Side-chain replacements in a minibinder against a bacterial CheW-like domain

The target was a bacterial CheW-like domain-containing protein.

Target sequence: MNTTNNEVTPKTPDTKPSTAKDENDNKYLLFSIGKEIFGVPLMGVREVTEPQKVKPIANTSKHFLGVINIRGEIIGVIDLRIRLSHPAEKTPFMAMIIFETAVGPMAALVDKVESVSIIEEKNIDRNPNISSDFPQKYLMGIGKLNDDLITLINLNDVLGVETLNSFRTTKMG

Starting minibinder sequence: SARERIRELYRQFEEALASGDEARAKELLEELIKAAEESGNKEAAEFFRFRRDILNILGVEEFKKLFPGFGRRFFEEQ

Predicted complex (target, then binder):
């Protein structure tokens, strides 16, 4: 029985920094793919940038476009439009959302970044009845913001899983 | 021309962001929205409202961190 709680408990009394991070936990970056609006926790977002030329990598899935170089970092790019079986047409508002993931920074290409919004927990349905077009294991819930329904997803897990599968395929091939 | 005015206002907006002048950045965004609406460019007006709303929620420091060059392509290639 571990009665020594010096790993977890000592950091709990310092609440000011934790409170500030908890306030940011309610902020979401909203983006669209087709007519659907998605949201991800803002805490995991590193930056939003315009689409850049992507260097393709051989023997990768269709939705893994390749890599980009941002300030010396090589960042893998997933096209979420292709990943979610949407048309991947050029639009003037296309954007890349860069996330910190378990396998390093990754970029998601989307049709448009819509906003940053606060969605309180009481407005999130954690067990929604939605279509099976999106893998439900990456679904965080359905947020309601005014008259809009926002599909909240854990992109860190989706991007990490897709990146791991792509890298494993490339290493074996 | 309206296009040249928007481009110059946007350059001033980026300068205000760089200097951390939040009040000026917000003022310039309102001018950008108005100029885009008067020119009939609904897409540009929507884009500037988007930036205004985000700046209001995040403040100038977080806005600069998360959107360091976002939107430059919109004006340089038009």
């Amino acid at each position: 029985m571990n009665t020594t709680n010096n790993e977890v408990t000592p950091k709990t009394p310092d609440t000011k920094p934790s409170t500030a991070k908890d306030e940011n936990d309610n902020k979401y970056l909203l983006f669209s793919i087709g007519k659907e609006i998605f949201g991800v926790p803002l805490m995991g977002v590193r930056e939003v940038t315009e689409p850049q030329k992507v260097k393709p990598i051989a023997n990768t899935s269709k939705h893994f476009l390749g890599v980009i170089n941002i300030r010396g970092e090589i960042i893998g790019v997933i096209d979420l439009r292709i990943r979610l079986s949407h048309p991947a047409e050029k639009t003037p508002f296309m954007a890349m959302i860069i996330f910190e993931t378990a396998v390093g920074p990754m970029a998601a290409l989307v049709d448009k970044v819509e906003s940053v919004s606060i969605i309180e927990e009481k407005n999130i349905d954690r067990n929604p009845n939605i279509s099976s077009d999106f893998p439900q294991k990456y679904l965080m819930g359905i947020g309601k913001l005014n008259d809009d329904l926002i599909t909240l997803i854990n992109l860190n897990d989706v991007l990490g899983v897709e990146t791991l599968n792509s890298f494993r395929t490339t290493k074996m091939g | 021309s309206a296009r040249e005015r928007i481009r110059e206002l946007y350059r001033q907006f980026e300068e205000a962001l760089a200097s951390g002048d939040e009040a000026r950045a917000k003022e310039l965004l309102e001018e950008l929205i108005k100029a885009a609406e008067e020119s009939g460019n609904k897409e540009a007006a929507e884009f500037f409202r988007f930036r205004r709303d985000i700046l209001n929620i995040l403040g100038v420091e977080e806005f600069k961190k998360l959107f360091p060059g976002f939107g430059r392509r919109f004006f340089e290639e038009q």

All structures and outcomes reported here were predicted by computation, and none was measured in an experiment.

(1) The first mutant, L66W+R73T, was predicted to be harmful relative to the starting design. It put a bulky indole in place of a leucine in the binder's fourth helix and exchanged a positively charged loop residue for a short, neutral one. Neither design could be placed on the target with confidence, so no contacts were available to explain the difference. The starting design remained the running best.

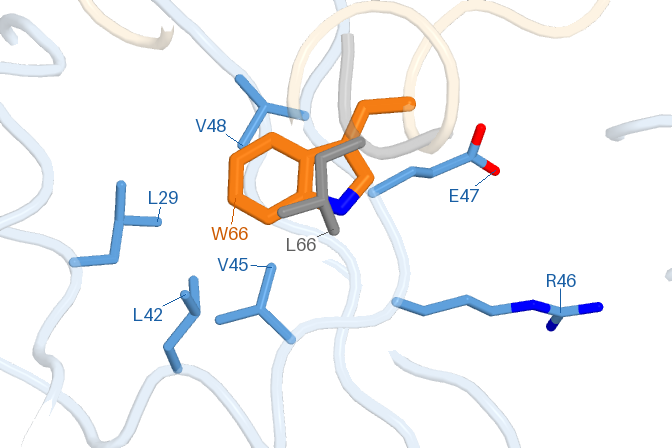
Binder replacement L66W with target residues L29, L42 and V45 to V48, showing the old side chain in gray, the new one in orange and the target's residues in blue. Throughout, dashed lines are the polar contacts of just the one model drawn; the discussion ignores those that don't recur across predictions.

(2) F67Y+R72K was expected to reduce affinity. Both loop replacements were conservative, one adding a hydroxyl to an aromatic ring and the other keeping a positive charge. The binding mode stayed uncertain, which left the decline without a structural explanation, and the pair was dropped.

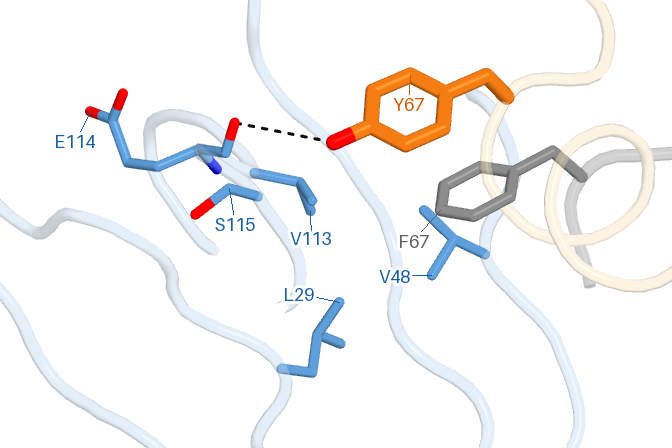
Binder replacement F67Y with target residues L29, V48, V113, E114 and S115.

(3) The combination P68N+G71N was predicted to be damaging. Asparagine took the place of a proline, which restricts the backbone, and of a glycine, which frees it, so the conformational preferences of this binder loop may have shifted. Without a reliable model of the complex before or after, that idea could not be checked. Neither replacement was kept.

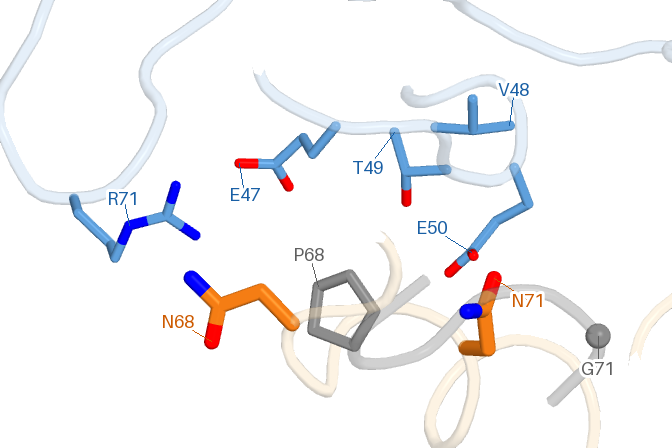
Binder replacements P68N+G71N with target residues E47, V48, T49, E50 and R71.

(4) For L58N+G71K, the prediction was a harmful effect. A hydrophobic residue in the binder's third helix became polar, and the loop glycine acquired a long, positively charged side chain. This mutant also lacked a well-defined position on the target, so the cost could not be traced to a contact, and the starting design stood.

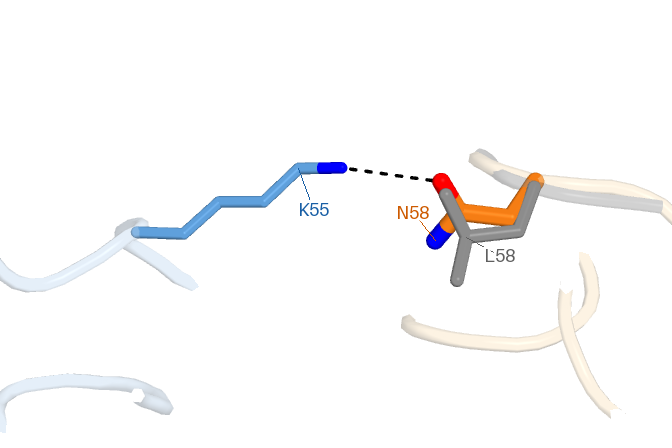
Binder replacement L58N near target K55, with the old binder superimposed on the new pose.

(5) F50R+L66F was predicted to be advantageous, and it gave the binder a credible placement on the target. In the third helix, binder R50 lay against target E114 and formed a salt bridge with it, despite the nearby positive charge of target K112. In the fourth helix, binder F66 rested on target L42, V45 and R46, while its backbone hydrogen-bonded to that of the target strand residue V48. A charge pair and a largely nonpolar contact plausibly helped to fix the orientation, although their contributions could not be separated here. This mutant became the running best.

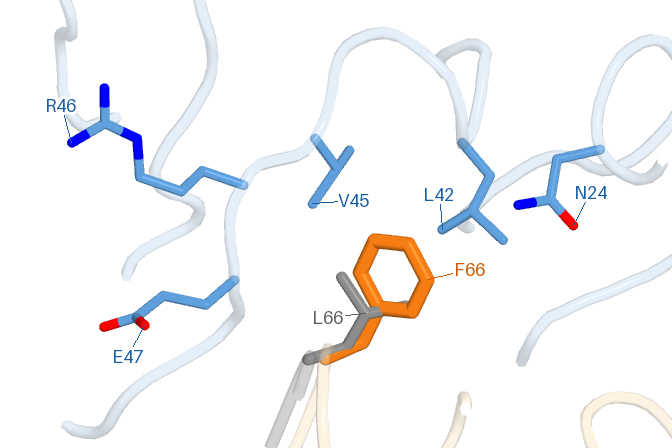
Binder replacement L66F with target residues N24, L42, V45, R46 and E47.

(6) The single replacement E43F was predicted to be severely damaging. In the running best, E43 of the binder's third helix leaned against F93 in a target loop. A second phenylalanine might have seemed a natural partner for that ring, yet the complex could no longer be modelled reliably. The site may have had too little room for a rigid aromatic group, or the negative charge may have mattered. The mutant was discarded.

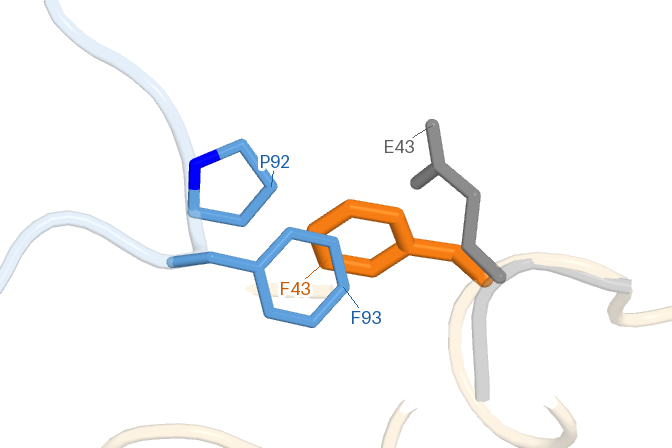
Binder replacement E43F beside target P92 and F93, with the mutant superimposed on the earlier design's pose.

(7) I57E was expected to reduce affinity sharply. Binder I57, also in the third helix, had only grazed target K27 and V116, but with glutamate there the binder lost its defined placement. Such light contacts did not account for so large an effect, and the presence of a target lysine nearby was evidently no guarantee that an acid would help. Isoleucine was retained.

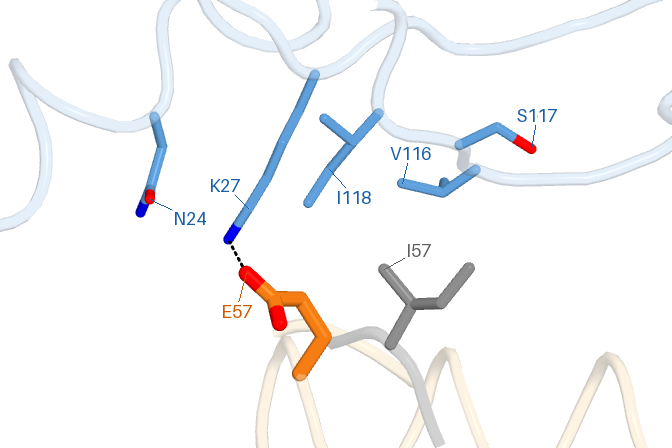
Binder replacement I57E with target residues N24, K27, V116, S117 and I118.

(8) The mutant R50Y+R73N was predicted to be harmful. Binder R50 had formed a salt bridge with target E114, and the binder loop residue R73 another with target E50. Tyrosine made only glancing contact with target V113 and E114, while asparagine offered a hydrogen bond to target E50 in place of the charge pair and its packing. The result suggested that these target glutamates were better served by long, positive side chains, though it did not show which loss mattered more. Both arginines stayed.

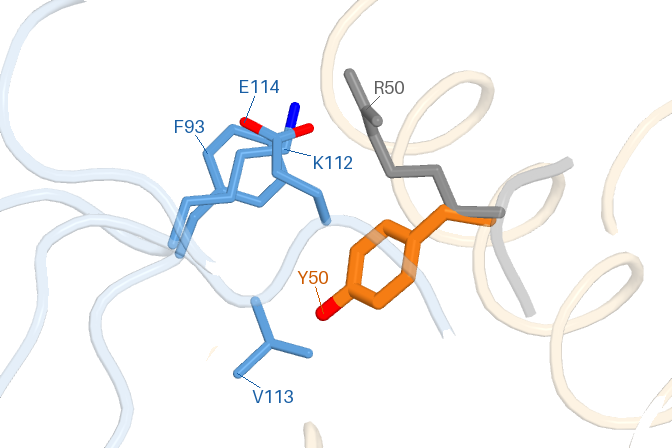
Binder replacement R50Y with target residues F93, K112, V113 and E114.

(9) E43D was expected to enhance affinity. Whereas the binder's glutamate had touched target F93 alone, the aspartate lay against both P92 and F93, and binder R73 gained a hydrogen bond to the backbone of target M94. Shortening the side chain by one methylene while preserving its charge may have let the binder settle closer to this target loop, a reading consistent with the poor result for phenylalanine. E43D was carried forward alongside F50R+L66F.

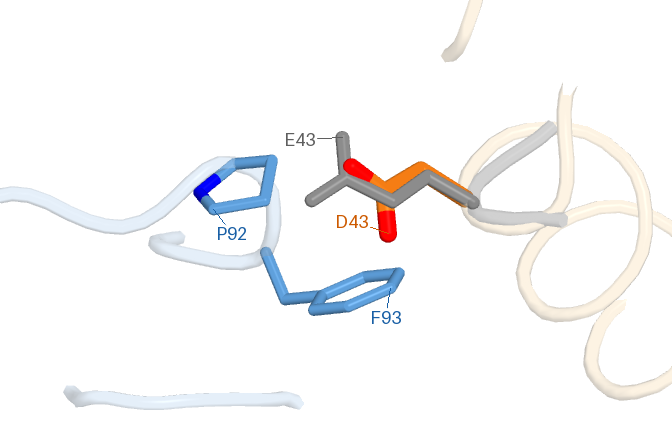
Binder replacement E43D beside target P92 and F93, with the old binder superimposed on the new pose.

(10) D21Q was predicted to be harmless, leaving the design about level with the running best. This binder loop position made no persistent contact with the target as either an acid or an amide. Elsewhere, a hydrogen bond between binder E62 and target N24 disappeared without evident cost, which hinted that it contributed little. As the replacement brought no gain, it was not adopted.

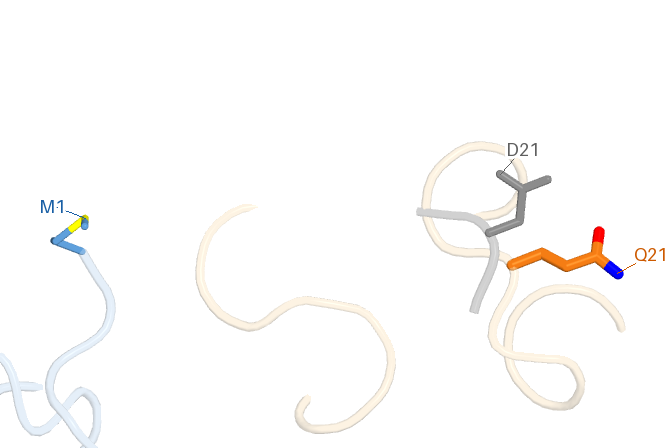
Binder replacement D21Q with target residue M1.

(11) A damaging effect was predicted for E46N. Binder E46, in the third helix, had packed against target F93, whereas asparagine made no lasting contact. Binder D43 also lost its contact with target P92, and binder R73 its hydrogen bond to the backbone of target M94. The longer aliphatic stem of glutamate probably reached the aromatic ring where asparagine could not, and may have steadied the surrounding interactions. The running best was unchanged.

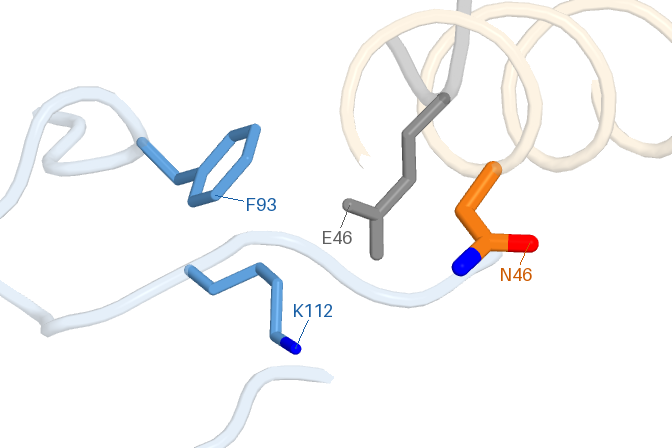
Binder replacement E46N with target residues F93 and K112.

(12) F67I was predicted to be very harmful. The binder's loop phenylalanine had sat against V48 and V116, both strand residues of the target, and with isoleucine no dependable binding mode remained. Hydrophobicity alone therefore seemed insufficient: the smaller, β-branched side chain presumably could not span the two valines as the flat ring did. F67 was kept.

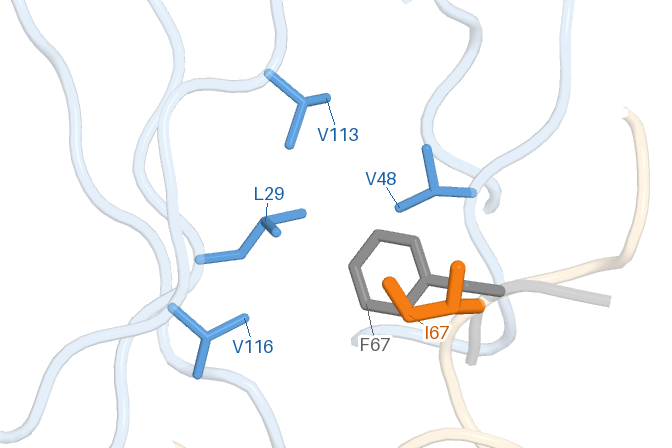
Binder replacement F67I with target residues L29, V48, V113 and V116, the mutant being superimposed on the earlier design's pose.

(13) Together, I57L+E62R were expected to reduce affinity. Binder I57 had contacted target V116, and leucine extended this to K27 and I118. In the fourth helix, however, binder E62 had hydrogen-bonded to target N24, which arginine merely brushed. The backbone of binder G71 gained a hydrogen bond to target E50, while binder D43 and E46 lost their packing against target P92 and F93, respectively. Those losses, or the charge reversal itself, may have outweighed the broader leucine contact, but neither replacement was tested alone. Both were set aside.

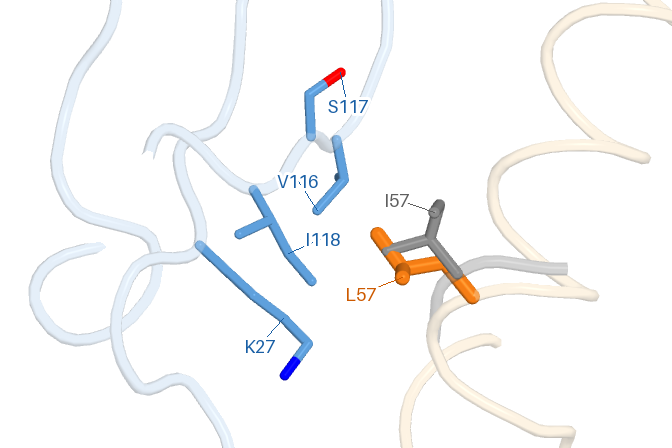
Binder replacement I57L with target residues K27, V116, S117 and I118.

(14) The loop mutant P68T+F70M was predicted to be helpful. Binder P68 had simply rested on target E47. Threonine kept that contact and hydrogen-bonded to target E47 and T49, while its backbone bonded to target T49 and to the backbone of target V48. Unlike proline, threonine has both an amide hydrogen and a hydroxyl, which probably suited it to pairing with this strand. Binder M70 preserved the phenylalanine's contacts with target V48 and T49 but gave up those with E50 and A95. Elsewhere, binder E62 gained a salt bridge with target K27, and binder F66 lost contact with target R46. The new hydrogen bonds offered a plausible explanation, although the gain could be assigned only to the pair. Both replacements entered the running best.

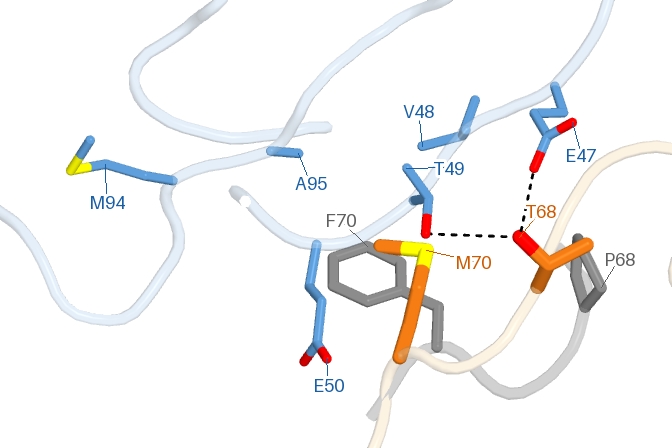
Binder replacements P68T+F70M with target residues E47 to E50, M94 and A95.

(15) F66V was predicted to be tolerated, with no appreciable change from the running best. Valine gave up the ring's contacts with target L42 and V45 and lay against target E47 instead, while the backbone hydrogen bond to target V48 persisted. By this stage, then, the aromatic ring appeared dispensable, perhaps because the backbone pairing held this part of the binder in place. With nothing gained, F66 was retained.

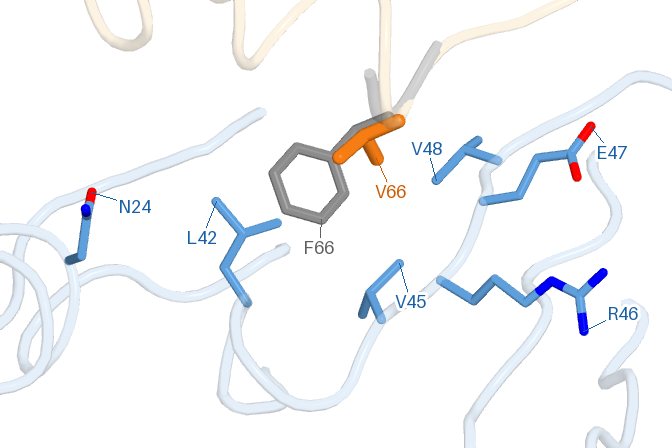
Binder replacement F66V with target residues N24, L42 and V45 to V48.

(16) F47S+N56D, both in the binder's third helix, made a mutant that was predicted to be damaging. Binder position 47 only skimmed target F93 before and after, and position 56 had no stable target contact in either form. The differences arose elsewhere: binder F74 came away from target P92 and F93, and binder T68 lost a hydrogen bond to target T49. New contacts, from binder F67 to target L29 and from the backbones of binder G71 and R73 to target E50, did not compensate. Removing a large hydrophobic side chain may have disturbed the binder's own packing, though the added charge could also have contributed. The pair was rejected.

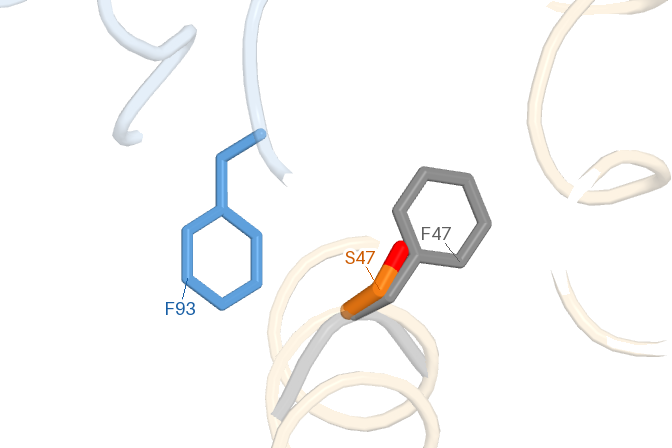
Binder replacement F47S with target residue F93.

(17) E30D was expected to reduce affinity. Neither acid made a sustained target contact from this position in the binder's second helix, and the only interface change was an added hydrogen bond from the backbone of binder G71 to target E50. The contacts thus did not explain the outcome, for which the lower helix propensity of aspartate was one possible cause. Glutamate stayed in place.

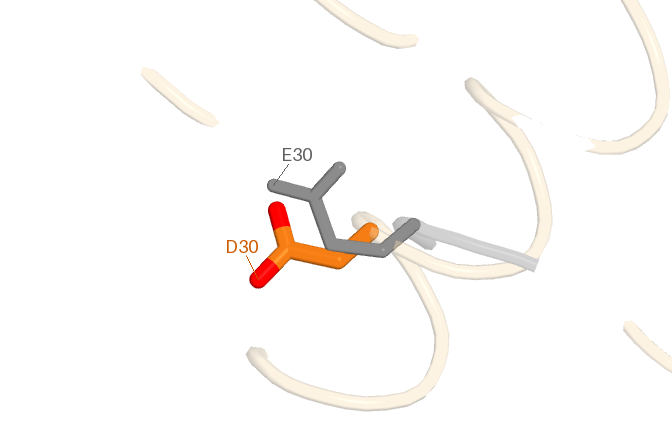
Binder replacement E30D, with no target residue near enough to be drawn.

(18) I57E, now made in a running best that included E43D+P68T+F70M, was predicted to be harmful, though less drastically than in mutant 7. Where isoleucine had lightly touched target K27 and V116, glutamate formed a salt bridge with K27 and packed against V116, and binder F47 gained contact with target F93. Binder E62, however, lost its own salt bridge with target K27. The two acids may have competed for one lysine, so that the binder gave up a hydrophobic residue for no net gain in charge pairing. The replacement was not kept.

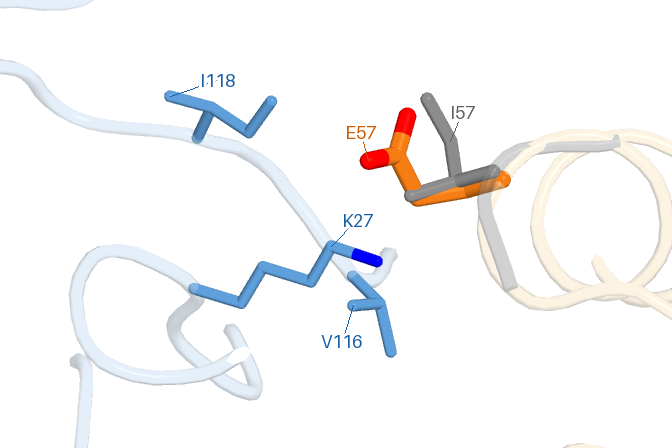
Binder replacement I57E with target residues K27, V116 and I118.

The best design overall was mutant 14, which carried E43D+F50R+L66F+P68T+F70M. It was predicted to be a large improvement on the starting design, and its interface was modelled with confidence.

Final sequence: SARERIRELYRQFEEALASGDEARAKELLEELIKAAEESGNKDAAEFFRRRRDILNILGVEEFKKFFTGMGRRFFEEQ

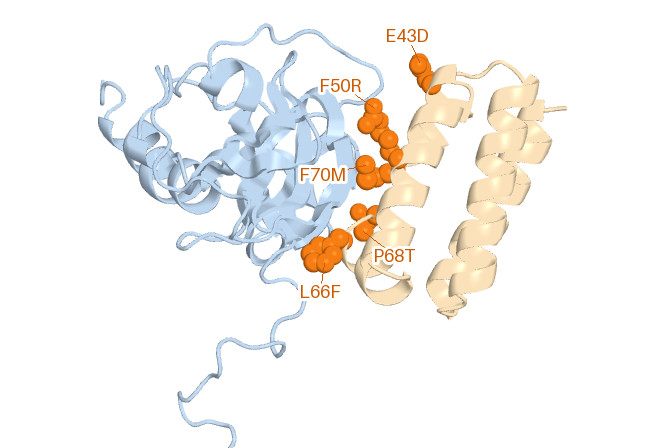
The whole final complex, with the target in pale blue, the binder in pale orange and the side chains that differ from the start as orange spheres.

Taken together, the predictions favored a binder that paired with the target strand from E47 to E50 and covered the adjacent hydrophobic surface. Binder positions 66 and 68 supplied backbone hydrogen bonds to target V48. Position 66 accepted phenylalanine or valine, and threonine at 68 with methionine at 70 was preferred to the original proline and phenylalanine. Position 67 called for phenylalanine across target V48 and V116, with the aliphatic binder residues I54 and L58 also covering V116. At the target's P92 to M94 loop, the favored arrangement was a short acid at binder position 43, the longer glutamate at 46, a phenylalanine at 74 and an arginine at 73 that bonded to the target backbone. Complementary charges completed the modelled interface, with binder R50 facing target E114 and binder E62 facing target K27.

The predictions argued most strongly against phenylalanine at binder position 43, isoleucine at 67 and glutamate at 57. They also disfavored asparagine at 46, the joint removal of the arginines at 50 and 73, and the pairs I57L+E62R and F47S+N56D. Even the conservative E30D, away from the interface, carried a predicted cost, and a new contact was no assurance of improvement when established ones were lost in exchange.